# Substitutions in a minibinder against a PPOX class enzyme from Solirubrobacter pauli

The starting design was a helical minibinder of 77 residues, modelled against a probable F420-dependent enzyme of the PPOX class from Solirubrobacter pauli.

Starting design: GEEEILSDAFFVYIQKLQALETDELEDYFTQFYAEKQIPLALQFAKENGLSGGLYANPKFISLIEKEFEKYVAEKRQ

Target: MPIVQRLSELPAWGAELLETAPVAHLALLDEGGHPRVQPVTFALLADTLVTAIDAKPKQATPARIKRLQQDPRATLTVDRYADDWTRLAWVQVLATATVGELGDAARTALQAKYPQYATTPLTGPLITLSPLRVLCWRASG

In silico complex, binder last:
């Protein structure tokens, strides 16, 4: 099982899994320090993973953003589960998360991956995951 | 790779979940989805003669948003 520090060091199949998987699970620490794991849309952008919130201009800060303000540690996982176990694979990304504005590159990456963003607002803020350790495995080696 | 596309229903669920402002609201939304939203989707589809496209329908999206606000108010009493 390889352990790398950058997404660019992943084997081609691991990068492909991140590029094609429709859902990832994002683990953040809530205000009490308990891990919360929730499904997210996401995209691979250079050596980062990005996920965006469509926050309304006057809404209060989303819970997910408050968690990151208290503790920026985040883990993202993607897997491929199939009845044919020779196709099993997963990627786990231990990261530091930052919150910023949704820029053009991230918007383009998310829109390219999810047709739903053509008709659904995509305003931000953006959560950017910067990897510290990346683990990956597949059944076929 | 595989040409897997995220369903509109799950996309809407993810988009709503990510914007909720408190842990309490996230927990209520999880309960609301199972208890109220699924039955509402079935009823709305039947009443409007829909076989698909429900989660892209603005009237349905508005309905579940209003019903979630009502659900939260009831839970907080």
């Amino acid at each position: 099982m390889p352990i790398v520090q950058r997404l660019s060091e992943l084997p081609a199949w691991g990068a492909e899994l991140l590029e094609t998987a429709p859902v990832a699970h994002l683990a953040l620490l809530d205000e009490g320090g308990h891990p919360r794991v929730q499904p997210v849309t996401f995209a691979l952008l250079a050596d980062t993973l990005v996920t965006a919130i469509d926050a309304k201009p006057k809404q209060a800060t989303p819970a997910r953003i408050k968690r990151l303000q208290q503790d920026p540690r985040a883990t993202l996982t993607v897997d491929r589960y199939a009845d044919d176990w020779t196709r099993l694979a997963w990627v786990q990304v231990l990261a530091t998360a930052t919150v910023g504005e949704l820029g053009d590159a991230a918007r383009t990456a998310l829109q390219a991956k999810y047709p739903q963003y053509a008709t659904t607002p995509l305003t931000g803020p953006l959560i950017t995951l910067s990897p510290l350790r990346v683990l990956c495995w597949r059944a076929s080696g | 790779g595989e040409e897997e596309i995220l369903s509109d229903a799950f996309f809407v669920y993810i988009q709503k979940l990510q914007a909720l402002e408190t842990d309490e609201l996230e927990d209520y939304f999880t309960q609301f989805y199972a208890e109220k939203q699924i039955p509402l989707a079935l009823q709305f589809a039947k009443e409007n003669g829909l076989s698909g496209g429900l989660y892209a329908n603005p009237k349905f999206i508005s309905l579940i948003e209003k019903e979630f606000e009502k659900y939260v108010a009831e839970k907080r009493q």

All structures and effects on binding described here were estimates from a prediction model, and none was measured.

Binder helix 1 laid F10, F11 and I14 across a surface that included target V23, P39, V40, T41 and Y117. The following loop hydrogen-bonded to target A60, A63 and K66. In helix 2, binder D23, E26 and D27 formed salt bridges with target R36 or R67. Each step tested a pair of substitutions on the working design, the best one up to that point.

## Step 1: Y13->V and Q15->I

With Y13->V and Q15->I, the variant came out far behind in the prediction. Binder Y13 had only grazed target P39, whereas Q15 had rested against target Y117 and hydrogen-bonded to it. Isoleucine cannot make that side-chain bond, and both new residues are β-branched, which helices tolerate less well. No reliable pose emerged, so these explanations remained tentative.

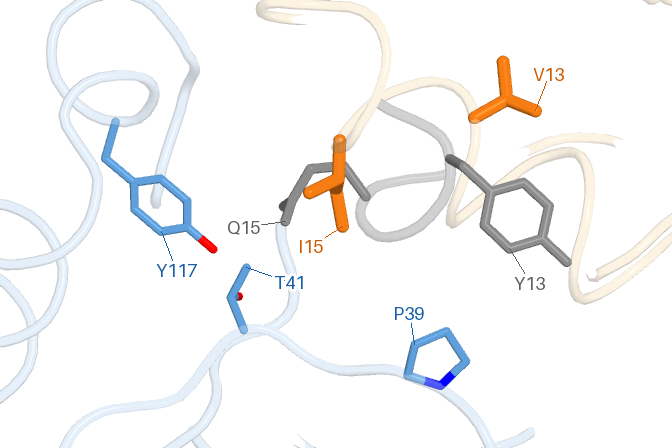
Q15->I and Y13->V overlaid on the earlier pose near target P39, T41 and Y117, with old side chains gray, new ones orange and target residues blue. Dashes in these pictures mark polar contacts in a single prediction; a bond that most other predictions lack is treated as absent in the text.

## Step 2: Q18->F and E26->L

Q18->F with E26->L left predicted affinity about level. Binder F18 gave up a hydrogen bond to the backbone of target A52 and nestled among target L26, Q38, V40, I53 and R64. The binder's own L26 lay against target R64, losing glutamate's bonds to Q38 and R67. Added packing may have offset the lost polar contacts, and the starting design was kept.

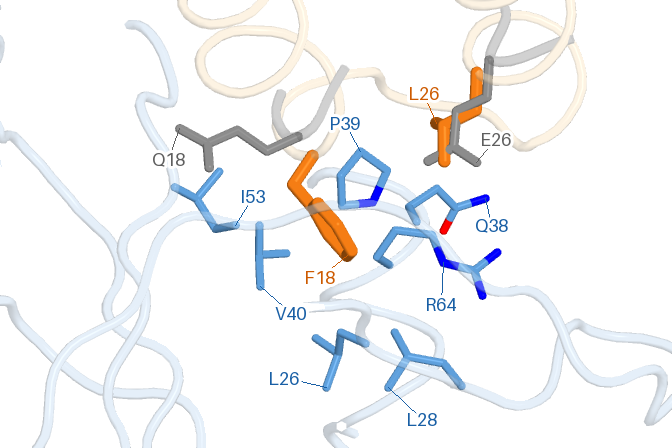
Q18->F and E26->L near target Q38, V40, I53 and R64.

## Step 3: L20->Y and E21->M

The pair L20->Y and E21->M was far inferior by the score. The backbone hydrogen bond to target A63 passed from binder position 20 to 21, the bonds from E21 to target A60 and K66 disappeared, and Y20 merely brushed target Q59. The loop appeared to have slipped out of register.

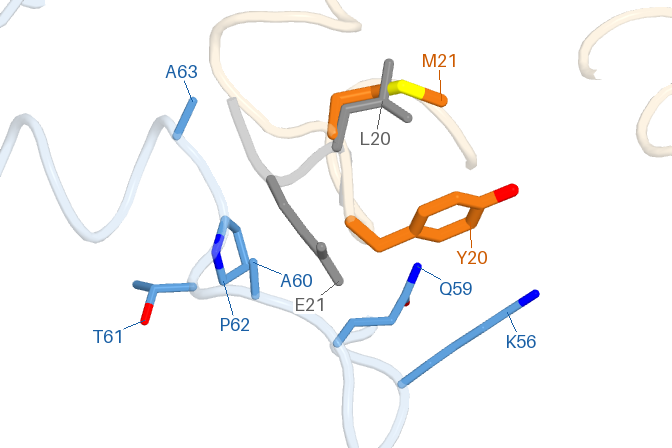
L20->Y and E21->M beside target Q59, A60 and A63.

## Step 4: L6->I and E26->P

Predicted affinity was much lower after L6->I and E26->P. Binder L6 had contacted target Y114 and Q116, and E26 had bonded to target Q38 and R67. The variant could not be placed with confidence. Proline removes both the charge and a backbone NH, so it may have disturbed helix 2, although its effect was not isolated.

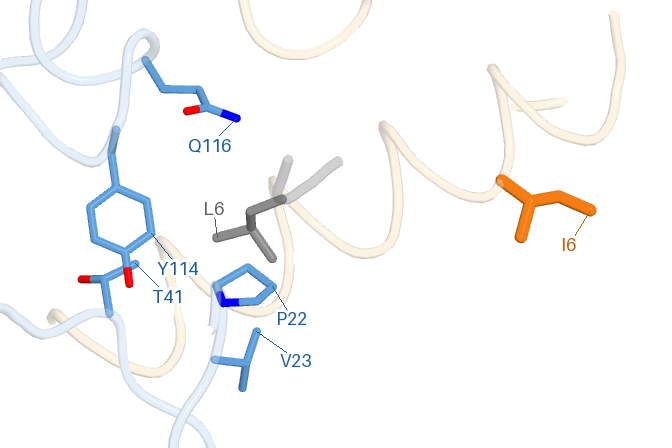
L6->I overlaid on the earlier pose near target Y114 and Q116.

## Step 5: I14->Y and L20->M

I14->Y together with L20->M came out behind in the prediction. Binder Y14 still touched target P39 and T41 but no longer V40, while M20 preserved the backbone bond to target A63. The long aromatic side chain perhaps fitted this surface less closely than compact isoleucine.

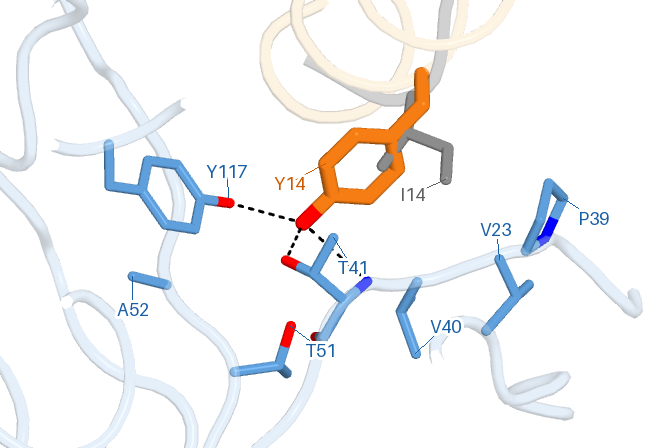
I14->Y near target P39, V40 and T41.

## Step 6: Q18->N and E26->L

Combining Q18->N with E26->L gave higher predicted affinity, and this variant became the working design. Binder N18 retained the contact with target I53 and hydrogen-bonded to the backbone of D54 as well as A52. Binder L26 only skimmed target R36, Q38 and A63. Step 2 had also carried E26->L, so asparagine was favored over phenylalanine at position 18, probably because its short amide suited the exposed backbone.

Elsewhere, binder Y55 met target Q116, and binder E65 formed a salt bridge with target K56. Binder E4 and L6 lost their contacts, but this also happened in steps 2, 3 and 5 and did not track the outcome.

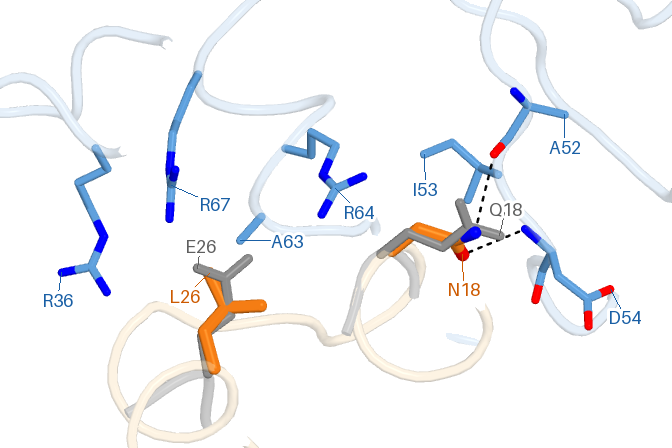
Q18->N and E26->L near target R36, A52, I53, D54 and A63.

## Step 7: L17->R and A19->P

The variant carrying L17->R and A19->P fell far behind in the prediction. Binder R17 stayed against target Q38 and bonded to the backbone of P39, but brought a positive charge close to R64. Binder P19 kept the backbone bond to target Q59. Charge repulsion or a proline-distorted helix could explain why binder I14 also left target P39 and V40.

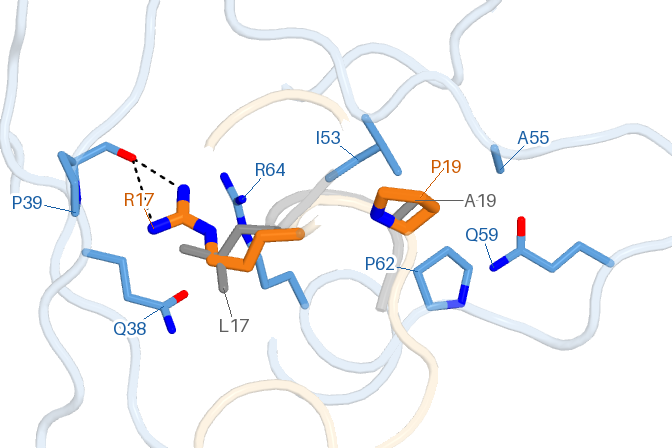
L17->R and A19->P near target Q38, P39, Q59 and R64.

## Step 8: L26->E and A34->G

L26->E and A34->G made the design far inferior by the score. No dependable pose showed whether the restored binder glutamate reached the target arginines. Binder A34 had made no lasting target contact, but glycine within helix 2 may have weakened the fold.

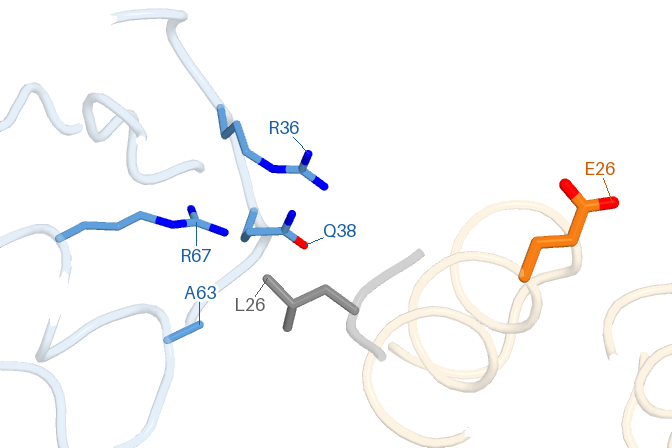
L26->E overlaid on the earlier pose near target R36, Q38 and R67.

## Step 9: K36->E and Y71->F

After K36->E and Y71->F, predicted affinity was far lower. Neither binder residue had held a steady contact with the target, and the variant's placement was uncertain. The interface contacts did not explain this result.

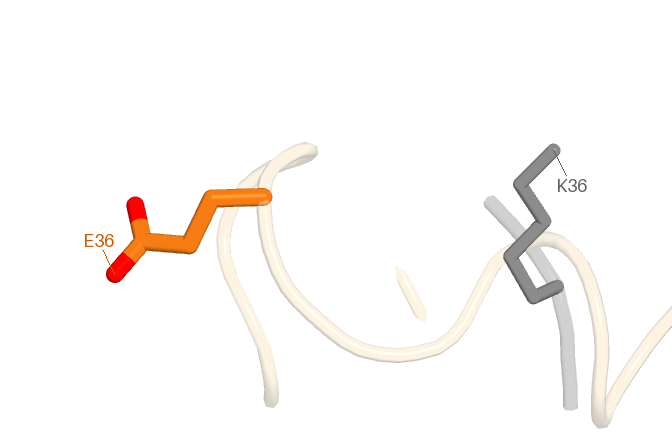
K36->E overlaid on the earlier pose, with no target residue near enough to draw.

## Step 10: F10->L and N18->W

F10->L with N18->W came out far behind in the prediction. The smaller binder L10 lost phenylalanine's hold on target V23 and P39. Binder W18 filled much the same site as F18 had and bonded to the backbone of target P39, but gave up the bonds to A52 and D54. Binder D23 also shifted from target R67 to R64. The extra bulk apparently did not repay these losses.

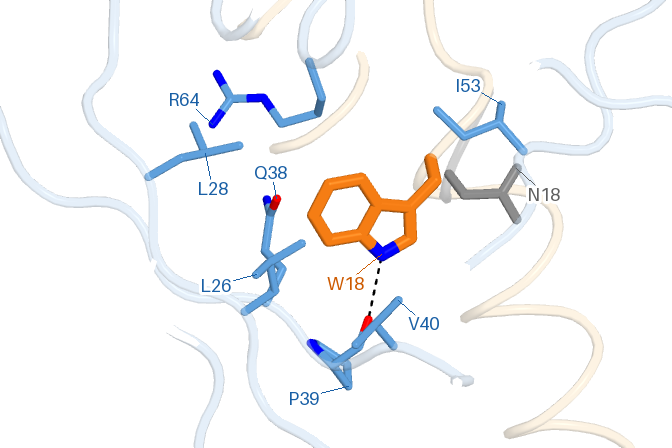
N18->W among target L26, L28, Q38, V40, I53 and R64.

## Step 11: L26->E and Y71->F

The combination of L26->E and Y71->F was superior by the score and became the working design. Where leucine had made only glancing contact, binder E26 formed salt bridges with target R36 and R67 and a hydrogen bond to Q38, a good chemical match for this basic patch. Binder F71 made no steady target contact.

Each substitution had appeared in a much poorer variant, in step 8 or 9. This cast suspicion on their earlier partners, A34->G and K36->E, without establishing how the present gain was shared.

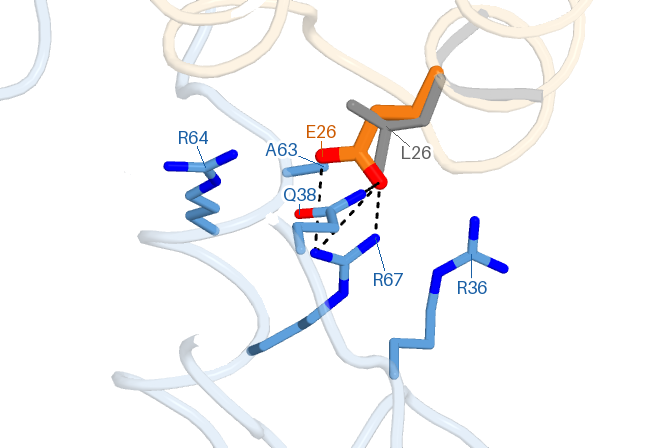
L26->E near target R36, Q38 and R67.

## Step 12: F11->M and E26->T

Predicted affinity was much lower with F11->M and E26->T. Binder M11 kept target T41, Q116 and Y117 and exchanged T120 for Y114. Binder T26, short and uncharged, scarcely reached target R36 and Q38. Losing the salt bridges, the aromatic ring or both could account for the drop.

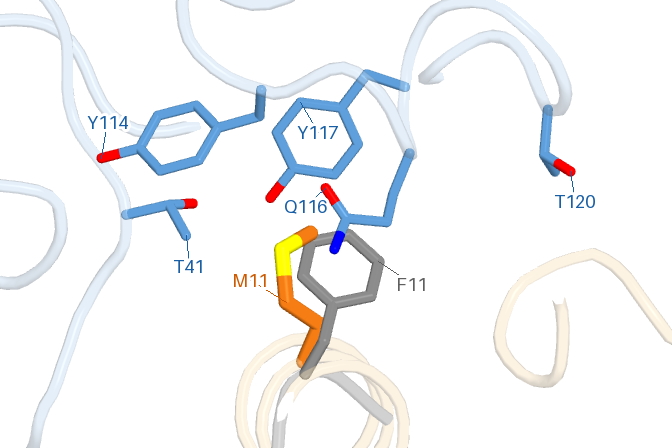
F11->M near target T41, Y114, Q116, Y117 and T120.

## Step 13: L20->V and D23->W

L20->V and D23->W proved inferior by the score. Binder V20 maintained the backbone bond to target A63. Binder W23 spread over target L28, D30, R36, A63, R64 and R67 and hydrogen-bonded to E31. However, the salt bridges from binder D23 and E26 to target R67 were gone, with E26 turning to R64. Pairing with R67 may have mattered more than covering additional surface.

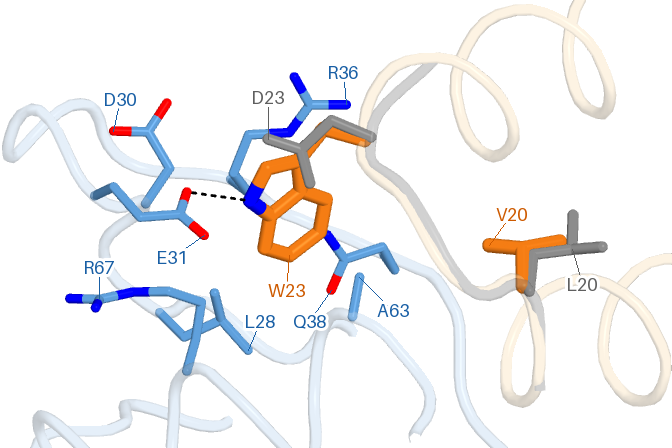
D23->W and L20->V near target D30, E31, R36, A63 and R67.

## Step 14: Q15->M and L17->F

With Q15->M and L17->F, the design came out behind in the prediction. Binder M15 lay against target D54 and T120, abandoning glutamine's hydrogen bond to Y117. Binder F17 touched target Q38 as leucine had. Binder I14 moved from target P39 and V40 to T41, suggesting that helix 1 sat less favorably.

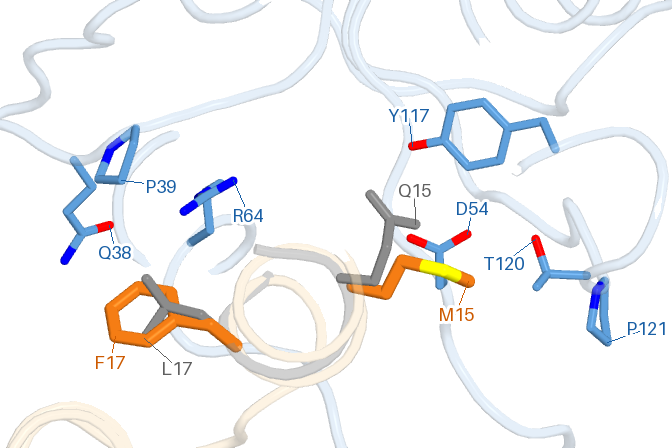
Q15->M and L17->F near target Q38, D54, Y117 and T120.

## Step 15: A19->R and E26->R

A19->R with E26->R gave far lower predicted affinity. Binder A19 had bonded through its backbone to target Q59, and E26 had paired with target R36 and R67. Added positive charge would be expected to repel this basic region, though no trustworthy pose was obtained to confirm it.

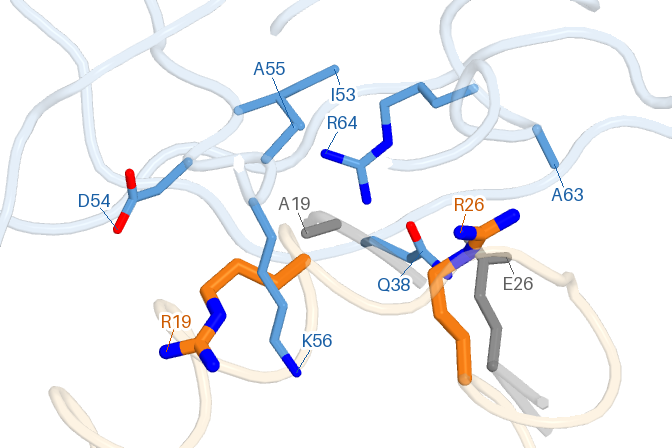
A19->R and E26->R near target Q38, K56 and R64.

## Step 16: F11->Y and E21->Y

The variant with F11->Y and E21->Y was inferior by the score. Binder Y11 gained a hydrogen bond to target T120 but lost its packing against T41 and Y117. Binder Y21 still contacted target A60 and K66, without glutamate's bond to the A60 backbone. Either loss might have been responsible.

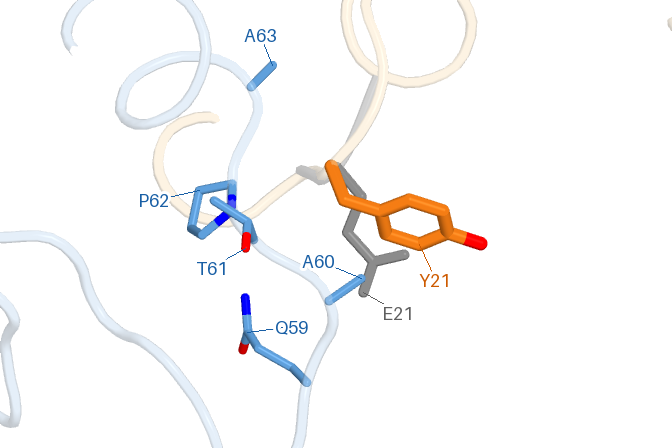
E21->Y beside target Q59, A60 and T61.

## Step 17: F11->I and E65->I

F11->I and E65->I left the design far behind in the prediction. Binder I11 only grazed target Q116, vacating the site that phenylalanine had filled, and binder I65 lost the salt bridge to target K56. Binder Q15 also parted from target Y117. Weaker anchoring of helix 1 probably contributed, though the substitutions were not tested separately.

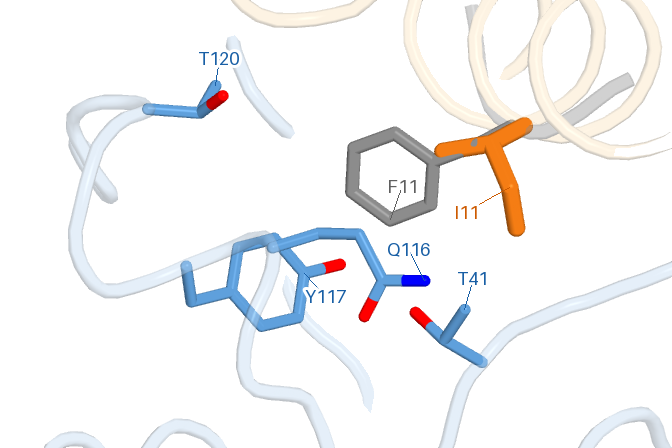
F11->I near target T41, Q116, Y117 and T120.

## The final design

The best design came from step 11. It differed from the start only by Q18->N and Y71->F, since position 26 had returned to glutamate. It was far superior to the start by the score, and its interface was predicted with confidence.

Final design: GEEEILSDAFFVYIQKLNALETDELEDYFTQFYAEKQIPLALQFAKENGLSGGLYANPKFISLIEKEFEKFVAEKRQ

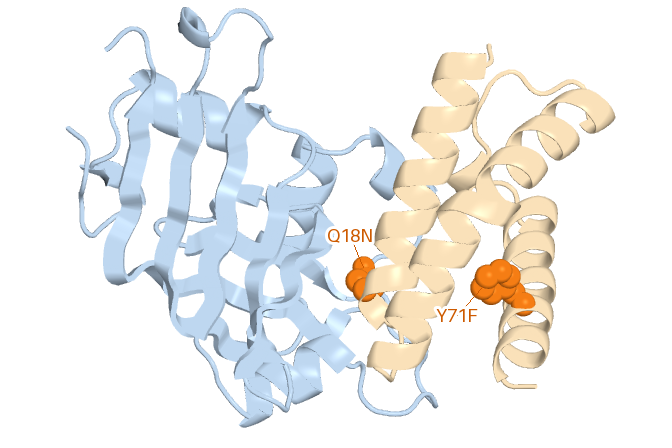
The final complex, with the target pale blue, the binder pale orange and the side chains changed by Q18->N and Y71->F as orange spheres.

## What the predictions favored

Because substitutions came in pairs, most preferences were inferred. On binder helix 1, the predictions favored F10 against target P39, F11 among target T41, Q116, Y117 and T120, compact I14 on target P39 and V40, and L17 beside target Q38. Amides suited the polar sites, with binder Q15 bonding to target Y117 and binder N18 to the backbone of A52 and D54.

The binder loop fared best with L20 and E21 in register against target A60, A63 and K66. Acidic side chains at binder 23, 26 and 27 matched target R36 and R67, although leucine at 26 was tolerated, and binder E65 complemented target K56.

The predictions disfavored variants that replaced F11, brought arginine near the basic patch, or put proline or glycine into a helix. Large aromatic replacements at the interface sometimes widened the contact, but none of those variants came out ahead.